The target was an acyl-CoA dehydrogenase from Actinomycetes, possibly a single domain of the enzyme.

Target sequence: MDFKPNQSGLDRLFTTIAAEVESVDELLRGEYAGRAPEEIVAPAARAFEAIGIESLSEEWIVDYARAVSADEPFSINLG

The site was a mostly helical surface with an adjoining loop, combining aliphatic side chains with several glutamates and an arginine. The binder was an antibody Fv.

Starting design: VH: QVQLQESGAELVRPGASVKLSCKASGYTFPIASFNWVKQRPGQGLEWIGNIITTNGVTNYNQKFKDKATLTVDKSSNTAYIQLSSPTSEDSAVYYCTRIDPSGEYWGQGTTLTVSA VL: DIQLTQSPALMSASPGEKVTMTCSASSSSYWLYWYQQKPRSSPKPWIYLVSKLESGVPARFSGSGSGTSYSLTISSMEAEDAATYYCQQSGFGLKTFGGGTKLELK

All structures and outcomes were computed rather than measured, so real binding may differ. Antibody residues are marked VH or VL and numbered sequentially along each chain. Each mutant was made from, and compared with, the best design up to that point, called the working design.

## Mutant 1: VH F29->W

With VH F29->W, predicted binding stayed about level. The CDR-H1 phenylalanine lay against target L27 and E31, and tryptophan kept both contacts while also reaching target Y32. The larger ring fitted but brought no evident benefit, and phenylalanine was retained.

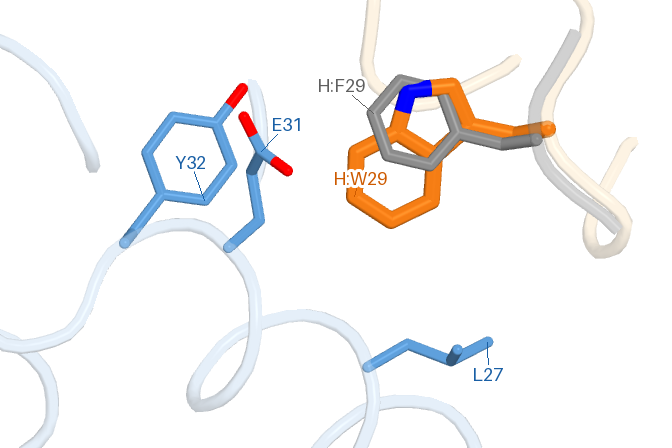
VH F29->W beside target L27, E31 and Y32, with the old side chain gray, the new one orange and target residues blue. Throughout, dashed lines are the polar contacts of just the one model drawn; the description keeps to bonds found in a majority of the models.

## Mutant 2: VH S33->Y

Applied to the working design, VH S33->Y strongly disfavored modelled binding. The small CDR-H1 serine rested on target A50, whereas tyrosine could not be placed reliably. The ring may have been too large for the space, and the replacement was dropped.

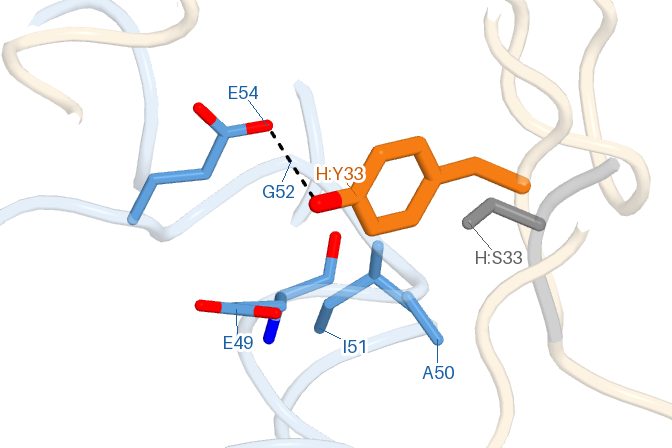
VH S33->Y near target E49, A50, I51, G52 and E54.

## Mutant 3: VH S33->H

The VH S33->H replacement greatly reduced predicted affinity. Like tyrosine, histidine had no dependable placement where serine had met target A50. Similar results from two different rings suggested a lack of room, and serine stayed.

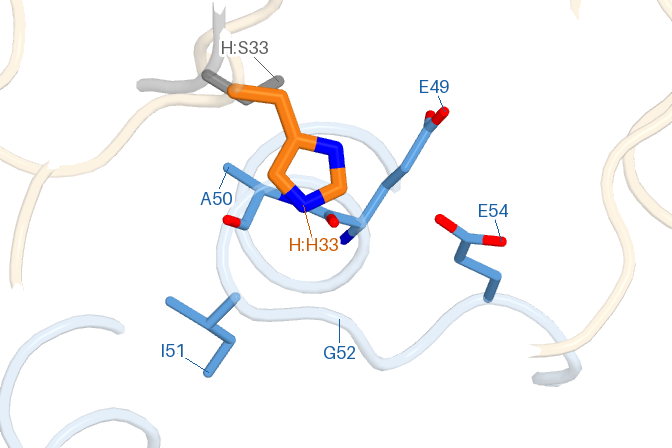
VH S33->H near target E49, A50, I51, G52 and E54.

## Mutant 4: VL Y33->E

Following VL Y33->E, the antibody was expected to bind much less tightly. The CDR-L1 tyrosine had hydrogen-bonded to target E49, but glutamate found no lasting partner. Also lost were the contacts of VH P30 with target L27 and VH I31 with target V24, and the backbone hydrogen bond from VH D100 to target R46. Exchanging a hydrogen-bond donor for a negative charge near a carboxylate probably caused repulsion. Tyrosine was kept.

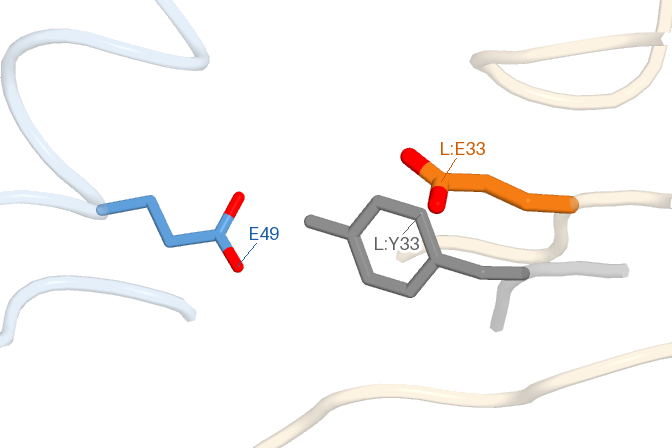
VL Y33->E and target E49.

## Mutant 5: VH P101->L

The VH P101->L mutant was predicted to bind about as well as the working design. In CDR-H3, proline touched target P43 and A47 and made a backbone hydrogen bond to target R46. Leucine kept only the first of these and added target L27 and Y32. Elsewhere, VL E54 gained a salt bridge to target R46, VH D100 lost its bond to that arginine, and VH P30 left target L27. Gains and losses apparently balanced, and proline remained.

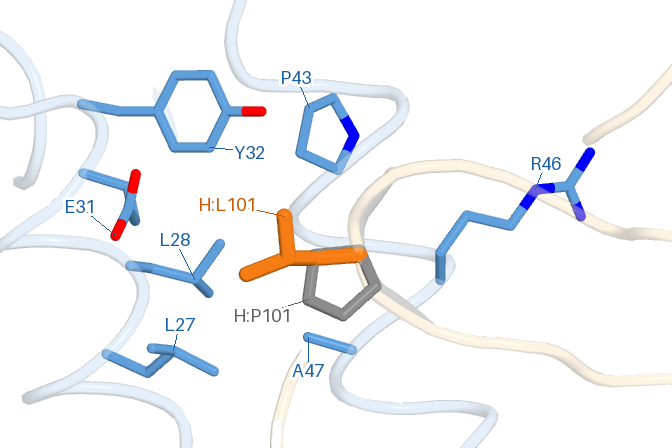
VH P101->L among target L27, Y32, P43, R46 and A47.

## Mutant 6: VH D100->N

With VH D100->N, computed binding fell sharply. The aspartate had made a backbone hydrogen bond to target R46, while the position of asparagine was uncertain. The contacts did not explain the loss, since asparagine has the same backbone. The carboxylate may have helped to shape CDR-H3, and it was retained.

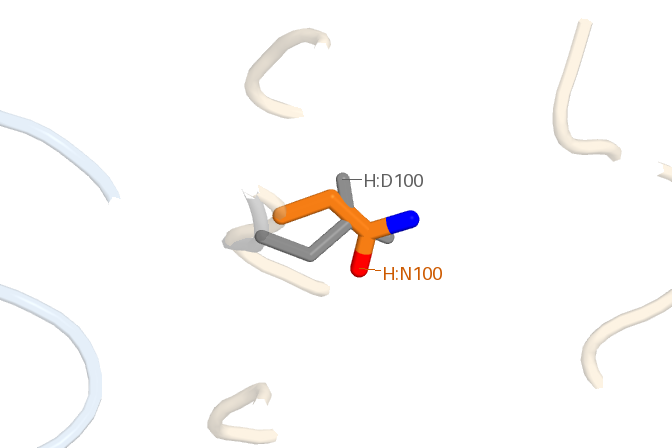
VH D100->N, with no target residue near enough to be shown.

## Mutant 7: VL F92->Y

Introduced into the working design, VL F92->Y was essentially neutral for predicted binding. Both rings only grazed target E54 from CDR-L3, so the added hydroxyl presumably had little to act on. The replacement was not adopted.

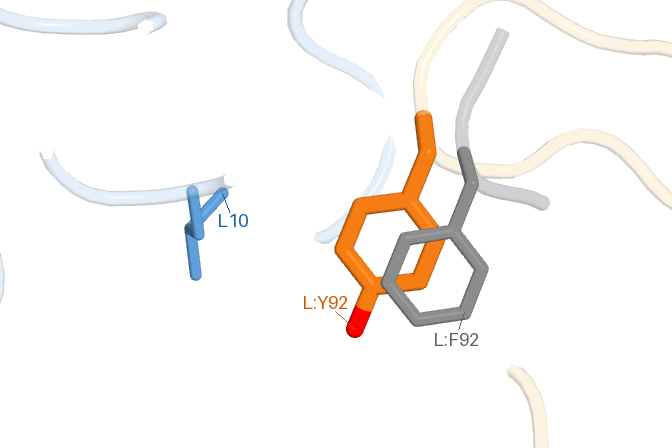
VL F92->Y and target L10.

## Mutant 8: VL Y48->F

The VL Y48->F replacement enhanced predicted affinity. This framework ring lay on target A42 with or without its hydroxyl, and the changes centered on target R46, which gained a salt bridge to VL E54 and lost its backbone hydrogen bonds with VH D100 and VH P101. Removing the hydroxyl may have let the arginine settle more favorably, although the same bridge had appeared in mutant 5 without a net gain. This mutant became the working design.

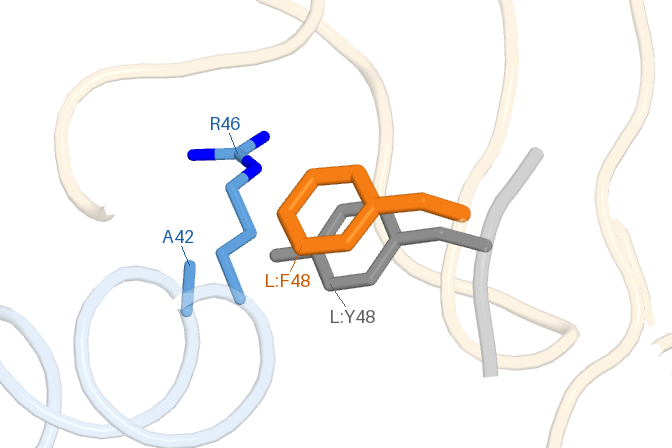
VL Y48->F beside target A42 and R46.

## Mutant 9: VH T54->E

After VH T54->E, the antibody was predicted to bind less tightly. The CDR-H2 threonine had hydrogen-bonded to target E20, which glutamate scarcely reached, and VH I31 lost its packing against target S23 and V24. Repulsion between the carboxylates plausibly loosened this edge of the interface. Threonine stayed.

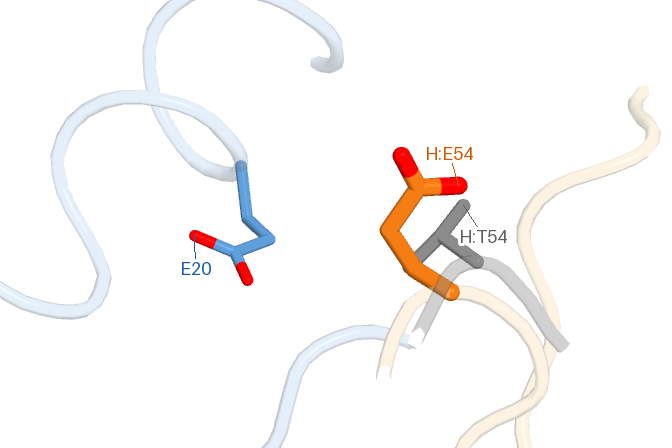
VH T54->E and target E20.

## Mutant 10: VL K52->V

The VL K52->V mutant bound worse in the prediction. The CDR-L2 lysine had formed a salt bridge with target E58, whereas the short, uncharged valine made no persistent contact. Across the interface, VH Y27 lost its hydrogen bond to target E31, and VH P30 and VH I31 parted from target L27 and V24, respectively. These distant losses suggested a shift in how the Fv sat, and lysine was kept.

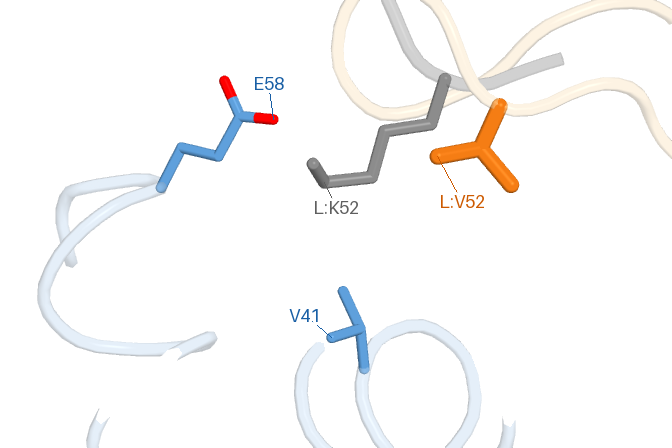
VL K52->V near target V41 and E58.

## Mutant 11: VL Y30->F

With VL Y30->F, modelled binding went up. This CDR-L1 tyrosine had touched target S55 at the start but had no stable contact in the working design. Phenylalanine packed against target E58, which lost its salt bridge to VL K52. The less polar ring may have lain more easily along the glutamate's aliphatic portion, outweighing the lost ion pair. The replacement was carried forward alongside VL Y48->F.

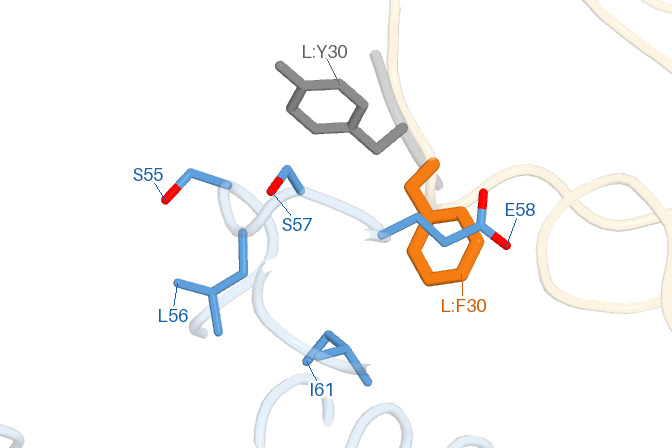
VL Y30->F near target S55, L56, S57, E58 and I61.

## Mutant 12: VH S33->P

Applied to the working design, VH S33->P heavily disfavored predicted binding. Proline preserved the contact with target A50, but the rest of CDR-H1 rearranged. VH F29 left target E31 for target V24, A47 and A50, while VH P30 lost target L27 and VH I31 lost target S23. Proline restricts the backbone and lacks an amide hydrogen, so loop geometry probably mattered here as well as size. Serine was retained.

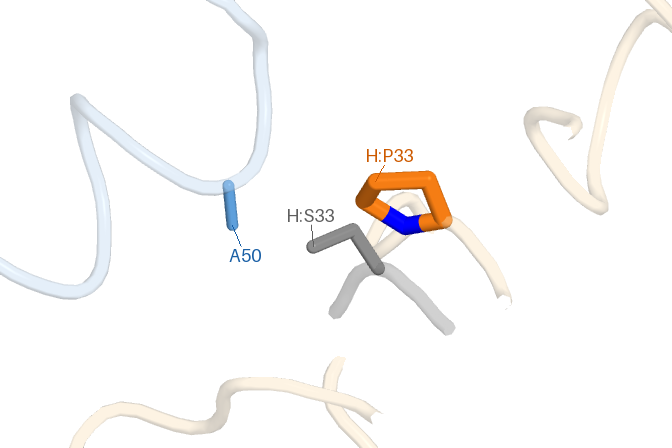
VH S33->P and target A50.

## Mutant 13: VH P101->V

The VH P101->V replacement was roughly neutral for computed affinity. Valine traded proline's contacts with target P43 and A47 for one with target L27, which VH P30 no longer touched. As with leucine, hydrophobic contact seemed merely to be redistributed, and the working design was unchanged.

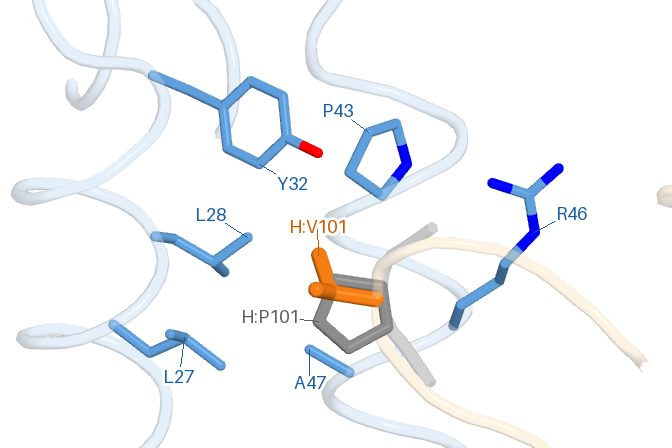
VH P101->V among target L27, Y32, P43, R46 and A47.

## Mutant 14: VL E54->D

Following VL E54->D, the antibody was expected to bind about as tightly as before. The CDR-L2 glutamate had formed a salt bridge with target R46, and the shorter aspartate held no consistent contact. The bridge therefore appeared dispensable and was unlikely to explain the gain in mutant 8 by itself. Glutamate remained.

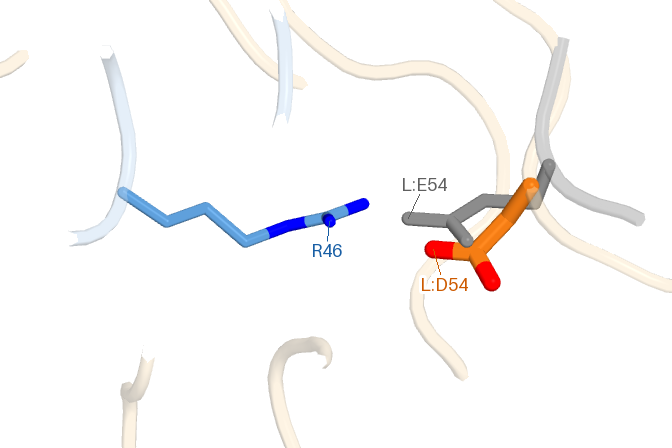
VL E54->D and target R46.

## Mutant 15: VH T54->R

The VH T54->R mutant was predicted to bind worse. In place of threonine's hydrogen bond, arginine packed against target E20, formed a salt bridge with it and hydrogen-bonded to target S23. Meanwhile, VL F30 moved from target E58 to S55, VL W31 gained target L56 and I61, and VL F48 lost its packing on target R46. The local contacts did not explain the decline. Since long side chains of either charge fared worse, compact threonine may simply have fitted better, and it was kept.

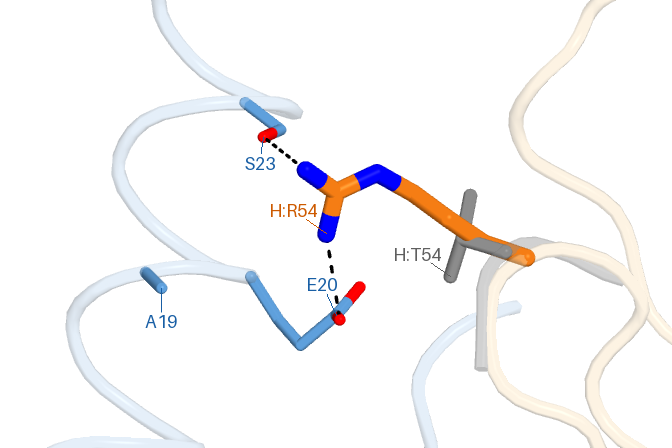
VH T54->R beside target A19, E20 and S23.

## The final design and the target's preferences

The best design carried VL Y48->F and VL Y30->F. It was predicted to bind far better than the starting design, with moderate confidence in the modelled interface.

Final design: VH: QVQLQESGAELVRPGASVKLSCKASGYTFPIASFNWVKQRPGQGLEWIGNIITTNGVTNYNQKFKDKATLTVDKSSNTAYIQLSSPTSEDSAVYYCTRIDPSGEYWGQGTTLTVSA VL: DIQLTQSPALMSASPGEKVTMTCSASSSSFWLYWYQQKPRSSPKPWIFLVSKLESGVPARFSGSGSGTSYSLTISSMEAEDAATYYCQQSGFGLKTFGGGTKLELK

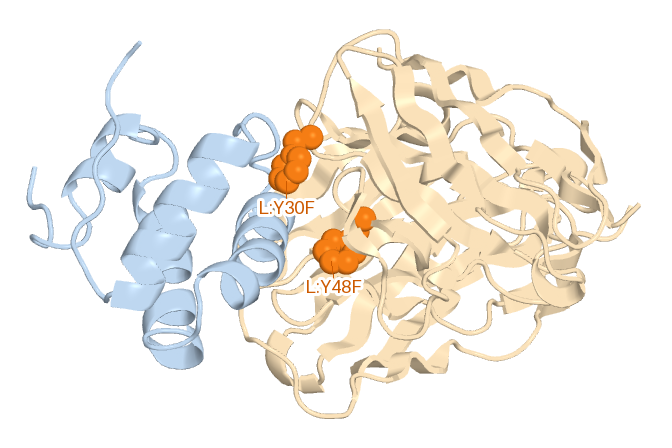
The final complex, with the target pale blue, the antibody pale orange, and VL F30 and VL F48 as orange spheres.

The predictions favored hydrogen-bond donors and positive charge around target E49 and E54, supplied by VL Y33, VL S90, VL K95 and the VL G93 backbone, with VL W31 packed alongside. Nonpolar side chains at VH F29, VH P30 and VH I31 covered the patch around target L27, while VH I99, VH P101 and VL L49 met the helix bearing target R46. Many of these positions were never varied, so their roles were inferred from contacts alone. The gains came from phenylalanine in place of tyrosine at VL 48, against target A42 and R46, and at VL 30, against target E58.

The predictions also favored keeping small hydroxyl residues at VH S33 and VH T54, aspartate at VH 100 and lysine at VL 52. They tolerated the replacements tried at VH 29, VH 101, VL 54 and VL 92. They disfavored aromatic rings or proline at VH 33, long charged side chains at VH 54, and carboxylates facing target E20 or E49.